# Designing a minibinder for a DUF1311 domain-containing protein

The target is a DUF1311 domain-containing protein from Alphaproteobacteria.

Target sequence: MKMIAAAVAVFVMTAPAWADMPIYDVKKHCDAVAAFGGTPSQSILNGCLNMEQSAYDRLKPVWNTLPTAMQNHCDQVATFGGGGSYSLLSGCVDQEISAAKANENFRFKR

Starting binder sequence: MDKEKEEIMEYFVIYFRLKVDIYFKLYLKSKGLNPDDLDKLDDEDKKDVEEFLRKIIDETFPKLLKALEKKS

All structures and outcomes described here are computational predictions about the binding interface, not measurements.

## Design 1: Y11→I

Replacing Y11, in the binder's first helix, with isoleucine improves predicted binding over the starting design. The tyrosine lies against the target's H73, Q76 and F80. Isoleucine keeps Q76 and F80 but trades H73 for V77, so a compact, branched hydrocarbon may fit this patch better than a long aromatic ring. The binder's K55 also gains a hydrogen bond to the backbone of target F36. This design becomes the incumbent, the best so far and the basis for further replacements.

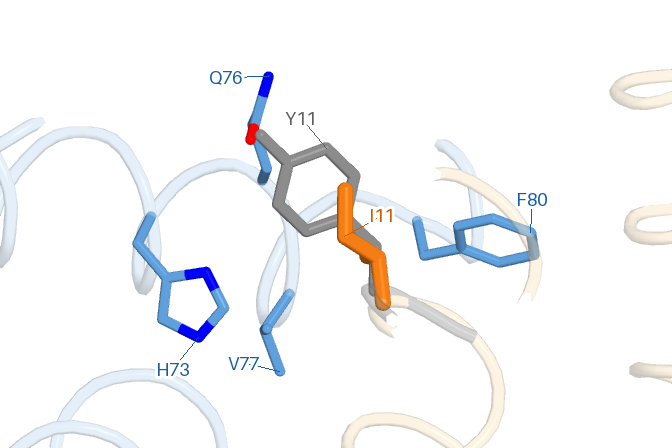
Y11→I beside target H73, Q76, V77 and F80, with the old side chain in gray, the new one in orange and the target's residues in blue. These views use one predicted model apiece and draw its polar contacts as dashes; the text follows the consensus of the predictions, so the two can differ.

## Design 2: K63→R

In the second helix, K63→R leaves predicted binding about the same. Both side chains touch target G81 and hydrogen-bond to its backbone, as suits long, positively charged donors. Arginine also reaches target F80, but binder I8 loses its contact with that ring and the K55 hydrogen bond disappears. The incumbent keeps lysine.

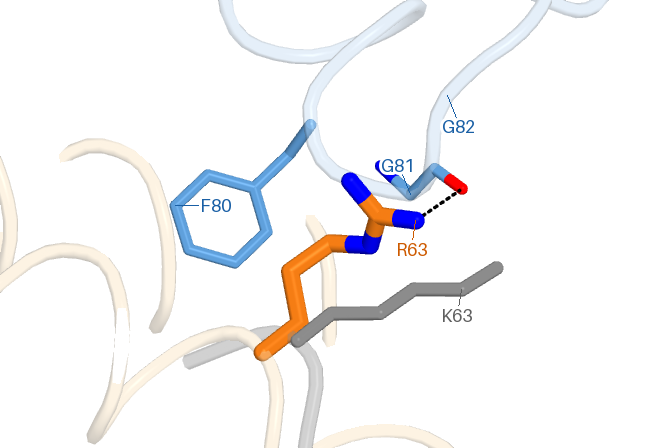
K63→R near target F80, G81 and G82.

## Design 3: I11→S

With I11→S, predicted affinity is lower than the incumbent's. Isoleucine spans target Q76, V77 and F80, whereas the small, polar serine reaches only F80. The likely cost is lost nonpolar packing, which suggests that isoleucine's advantage over tyrosine is more than a matter of being smaller. I11 stays.

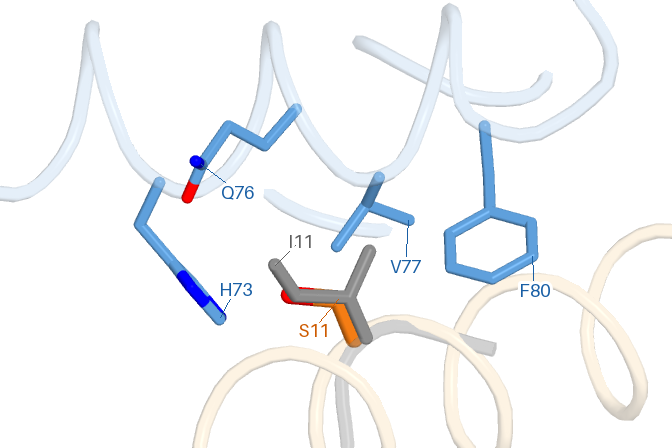
I11→S with target H73, Q76, V77 and F80.

## Design 4: F12→Y + R17→K + Y23→D + E51→S

Together, these replacements make a far poorer predicted binder. In the incumbent, F12 rests against target F80, R17 hydrogen-bonds to target Q95, Y23 lies against target H29 and V33, and E51 has no consistent partner. The variant cannot be placed reliably on the target, so its contacts are unknown.

Y23→D is chemically the most drastic change, putting a short, charged side chain where a ring covers a partly nonpolar surface. That makes it a suspect, but this design cannot separate the effects. The whole set is dropped.

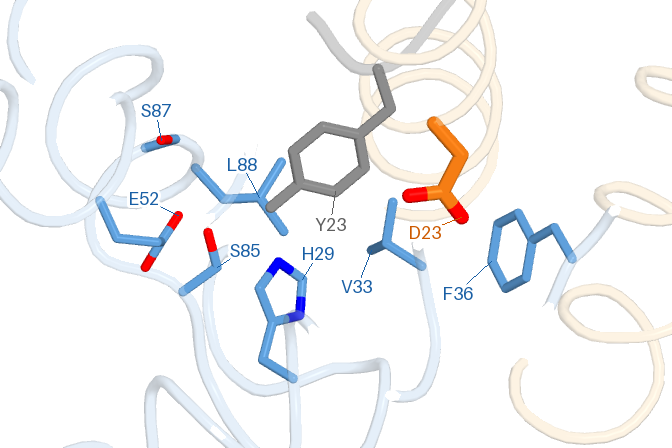
Y23→D, with the variant laid onto the earlier design's pose, near target H29, V33, F36 and L88.

## Design 5: L64→F

L64→F is predicted to be harmless but brings no gain. Leucine, in the second helix, only grazes target F80, and the larger phenylalanine settles against it. Meanwhile binder I8 loses its contact with the same ring, so one contact may simply stand in for another. The incumbent is unchanged.

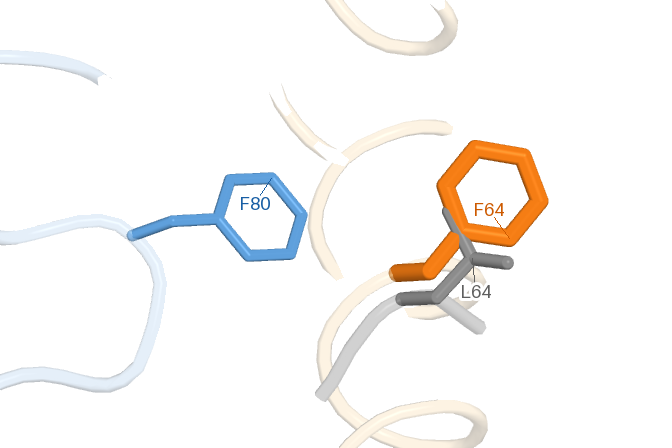
L64→F beside target F80.

## Design 6: Y15→I

Predicted binding is greatly reduced by Y15→I. This first-helix tyrosine touches target V77, F80, G81 and L88, bridging helical and loop residues. With isoleucine, the prediction finds no dependable binding arrangement.

The shorter, branched side chain probably cannot cover the surface that the broad ring does. The same exchange is predicted to help at position 11, so its value depends on the local shape of the target. Y15 is retained.

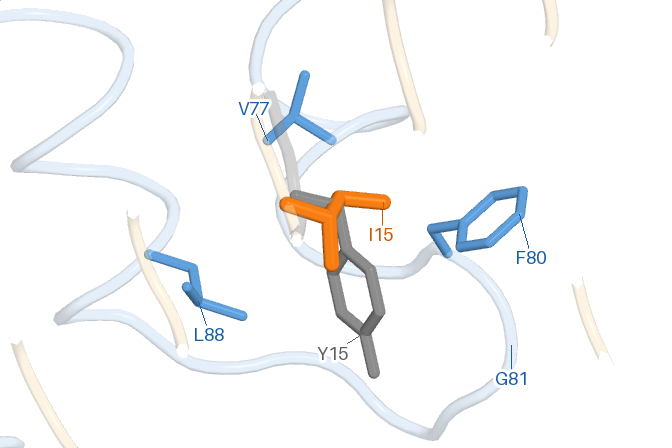
Y15→I among target V77, F80, G81 and L88.

## Design 7: I8→A

Trimming the first helix with I8→A makes little difference to predicted affinity. Isoleucine contacts target F80, while alanine hardly reaches it. The contact appears dispensable, perhaps because binder I11, F12 and Y15 already surround that ring. The incumbent keeps I8.

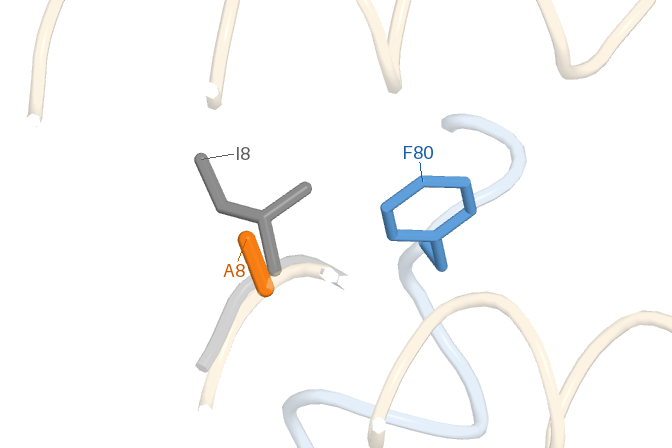
I8→A next to target F80.

## Design 8: L18→M

L18→M is predicted to be harmful. Leucine, midway along the first helix, sits against target L88, G91 and C92. Methionine keeps G91 and C92 but exchanges L88 for the polar Q95, and binder K55 loses its hydrogen bond to the target's F36 backbone.

Glycine has no side chain, so G91 lets a partner come close to the target helix. The longer, flexible methionine may fit this close approach less well, although the contacts do not establish the cause. The replacement is discarded.

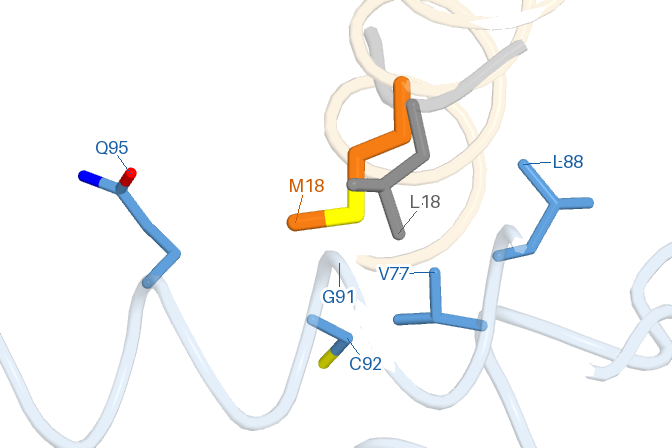
L18→M, with the old binder laid onto the new pose, near target V77, L88, G91, C92 and Q95.

## Design 9: I14→T

I14→T yields a better predicted binder. Both side chains contact target V77 from the first helix. Threonine keeps isoleucine's branching near the backbone but is smaller and carries a hydroxyl, which may suit a site close to the target's polar H73 and Q95.

The contacts do not explain the gain: no new one appears, and both the I8 contact with target F80 and the K55 hydrogen bond are lost. The design becomes the incumbent, carrying I11 and T14.

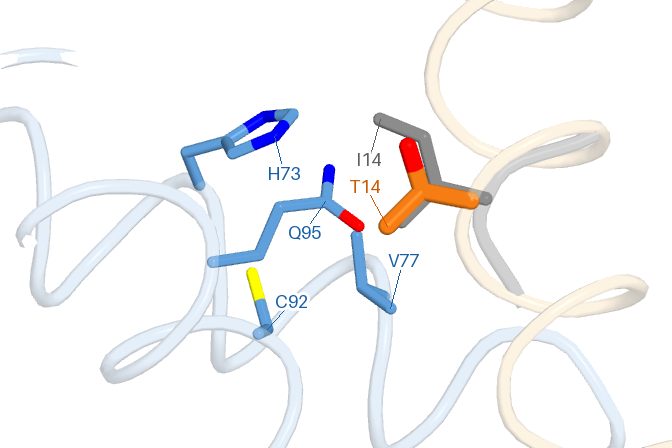
I14→T with target H73, V77, C92 and Q95.

## Design 10: L18→G

Predicted affinity is higher with L18→G. In this incumbent, leucine lies against target G91 and C92, while glycine makes only a glancing contact with target L88. Elsewhere, binder T14 now reaches target C92, and binder L26 reaches target I44.

Glycine usually destabilizes a helix and offers little surface for packing, so the benefit is probably indirect. Removing the side chain may let the helix settle differently against the target. G18 joins I11 and T14 in the new incumbent.

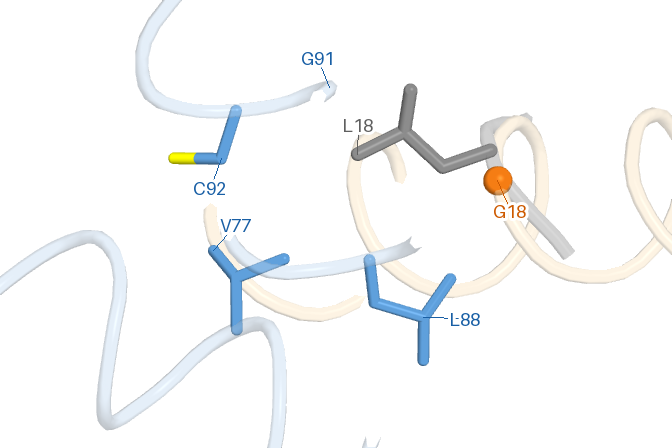
L18→G facing target V77, L88, G91 and C92.

## Design 11: E10→Q + I11→F + K55→R + E59→A

This combination is predicted to be very harmful. In the incumbent, E10 touches target H73, I11 touches target Q76, V77 and F80, and the second helix's K55 and E59 both lie against target F36. The variant has no trustworthy modelled position on the target.

Phenylalanine returns a ring to position 11, where isoleucine outperforms tyrosine in the predictions, and alanine removes much of a side chain beside F36. Either could matter, but no replacement can be singled out. None is kept.

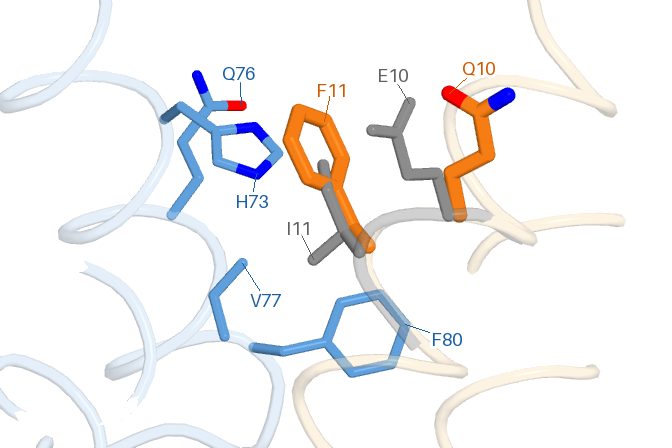
I11→F and E10→Q near target H73, Q76, V77 and F80.

## Design 12: F12→Y

On its own, F12→Y leaves predicted binding essentially unchanged. Either ring rests against target F80, and the added hydroxyl finds no evident partner. This replacement is therefore unlikely to explain design 4 by itself, although the surrounding sequence has changed since then. F12 remains.

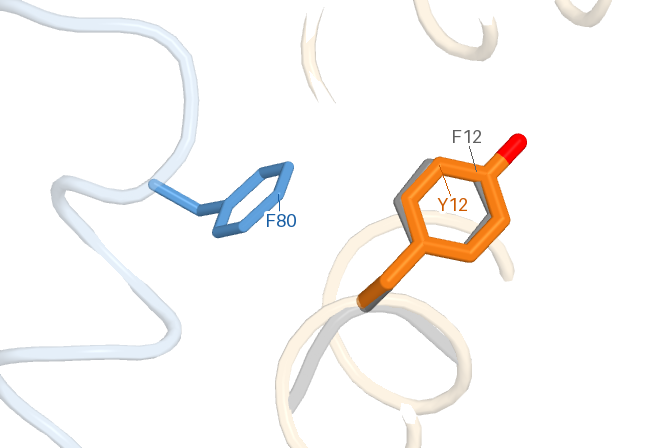
F12→Y beside target F80.

## Design 13: E51→S

E51→S is predicted to be neutral. Neither side chain at this second-helix position makes a lasting contact with the target, so E51→S is also an unlikely cause of the result in design 4.

Binder K55 regains its hydrogen bond to the target's F36 backbone. That bond comes and goes without tracking the outcomes, which makes it a poor guide. The incumbent stands.

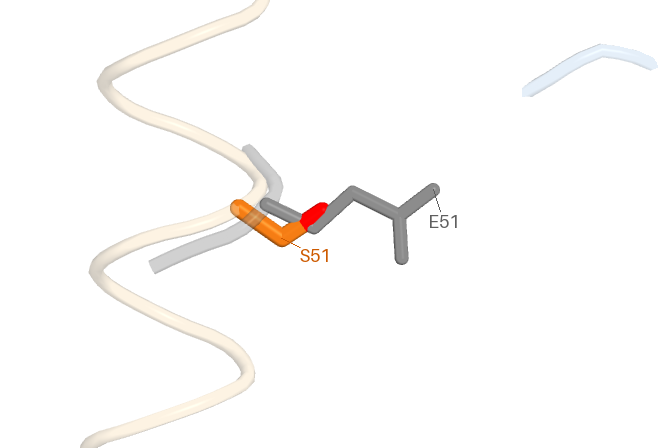
E51→S, with no target residue close enough to be drawn.

## Design 14: E7→K

Reversing a charge with E7→K gives about the same predicted affinity. Glutamate, near the start of the first helix, only brushes target Q76, whereas lysine hydrogen-bonds to target H73. At the edge of an interface, such a bond competes with water and may bring little net benefit. E7 is kept.

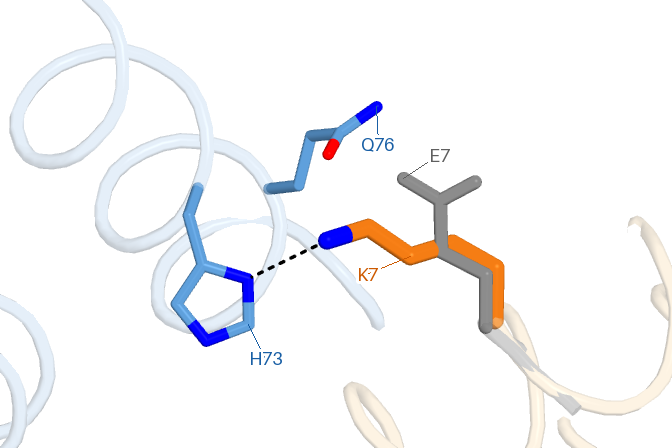
E7→K near target H73 and Q76.

## Design 15: R17→Q

R17→Q is neither a better nor a poorer predicted binder. Arginine hydrogen-bonds to target Q95, and the shorter, neutral glutamine is left with only marginal contact. Neither the bond nor the positive charge seems essential here.

For design 4, this shifts suspicion further toward Y23→D, though neither it nor R17→K has been tested alone. The incumbent retains R17.

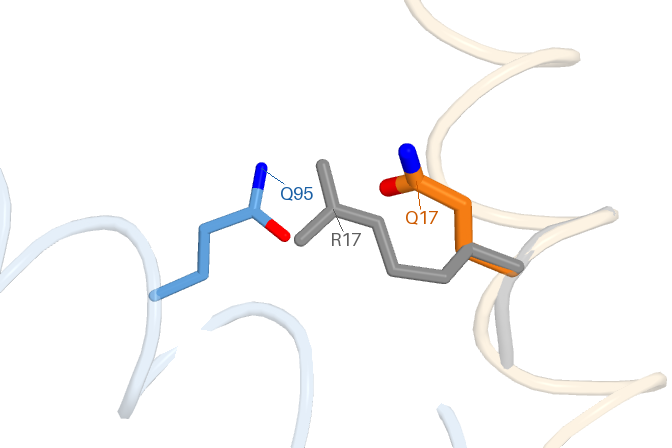
R17→Q beside target Q95.

## Design 16: E10→A

Predicted binding holds steady with E10→A. Glutamate touches target H73, and alanine has no regular target contact, so this interaction appears to contribute little. By inference, the milder E10→Q is a less likely cause of the result in design 11 than its companion replacements. E10 stays.

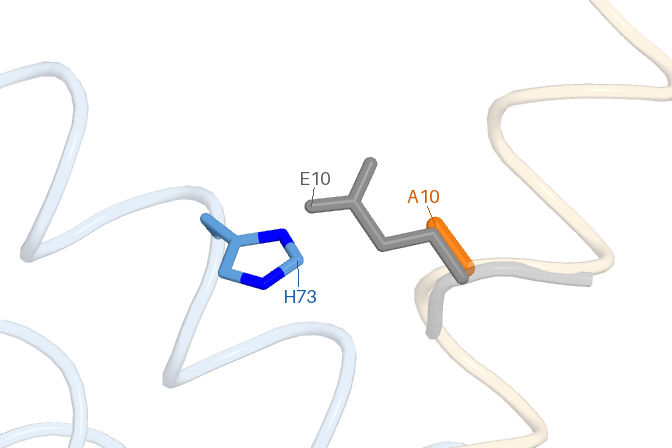
E10→A next to target H73.

## Design 17: E7→H

E7→H has no clear effect on predicted affinity. Histidine turns glutamate's faint contact with target Q76 into a hydrogen bond. As with lysine at this position, a new peripheral bond brings no evident reward, and the incumbent is not replaced.

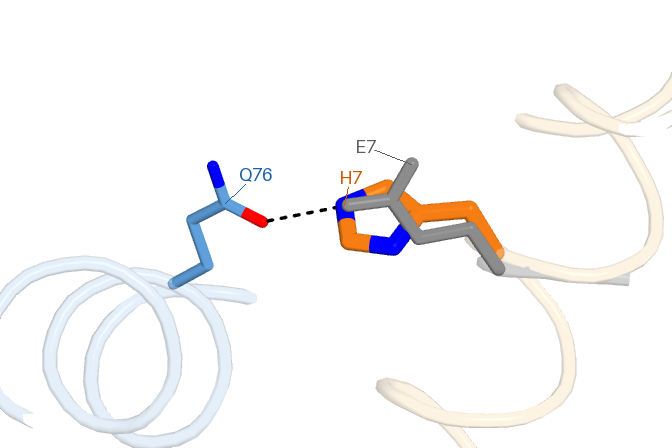
E7→H beside target Q76.

## Design 18: G18→L + I22→Q + F52→R + A67→R

These replacements together improve predicted binding. In the first helix, glycine's slight contact with target L88 gives way to leucine lying against L88, G91 and C92, while binder T14 loses C92. Q22 preserves isoleucine's contacts with target M51, S87 and L88 and adds a hydrogen bond to the S87 backbone.

In the second helix, F52 lies against target F36, whereas R52 only skims F36 and G37. R67 keeps alanine's contact with target F80 and adds a hydrogen bond to its backbone. Binder L64 now rests against F80 too.

Glutamine and arginine can pack with their carbon chains while their polar ends bond to exposed backbone, which may explain the gain. No replacement is isolated, however, and it remains unclear whether leucine helps at position 18 in this setting or is merely tolerated. The whole set is carried forward.

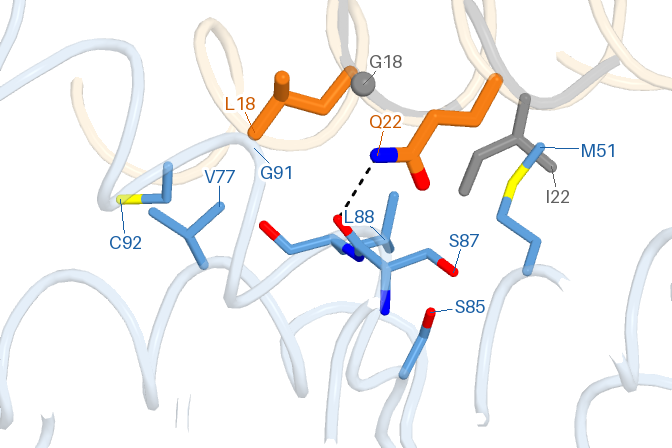
I22→Q and G18→L among target M51, S87, L88, G91 and C92.

## The resulting binder

Design 18 is the best overall. Its interface is modelled with confidence, and it is a far better predicted binder than the starting design. It carries Y11→I + I14→T + I22→Q + F52→R + A67→R, with position 18 back at its original leucine.

Final binder sequence: MDKEKEEIMEIFVTYFRLKVDQYFKLYLKSKGLNPDDLDKLDDEDKKDVEERLRKIIDETFPKLLKRLEKKS

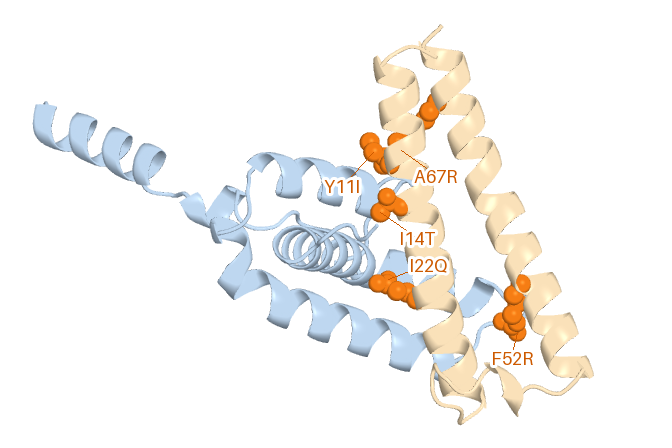
The whole final complex, with the target in pale blue, the binder in pale orange and the side chains that differ from the start as orange spheres.

## What the predictions favor against this target

The predictions favor close packing around target V77, F80 and L88, supplied mainly by the binder's first helix. Position 15 appears to need a broad ring such as tyrosine, and position 11 does best with a branched, nonpolar isoleucine. Threonine is preferred to isoleucine at 14, and either phenylalanine or tyrosine serves at 12. Position 18 seems to depend on context: glycine beats leucine in one setting, yet leucine belongs to the best design.

In that design, binder Y23 covers target V33 and F36, L26 meets target G47, C48 and M51, and K55, I56 and E59 flank target F36. These contacts are worth preserving, though they are not tested individually. Long hydrogen-bond donors at binder positions 22, 63 and 67 reach the target backbone at S87, G81 and F80, respectively, with Q22 and R67 supported only as part of a group.

The predictions argue against isoleucine at 15, serine at 11 and methionine at 18. Aspartate at 23 and phenylalanine at 11 deserve caution, although each appears only alongside other replacements. The changes tried at positions 7, 8, 10, 17, 51 and 64 make little predicted difference on their own, so an added contact is not enough reason to expect a better binder.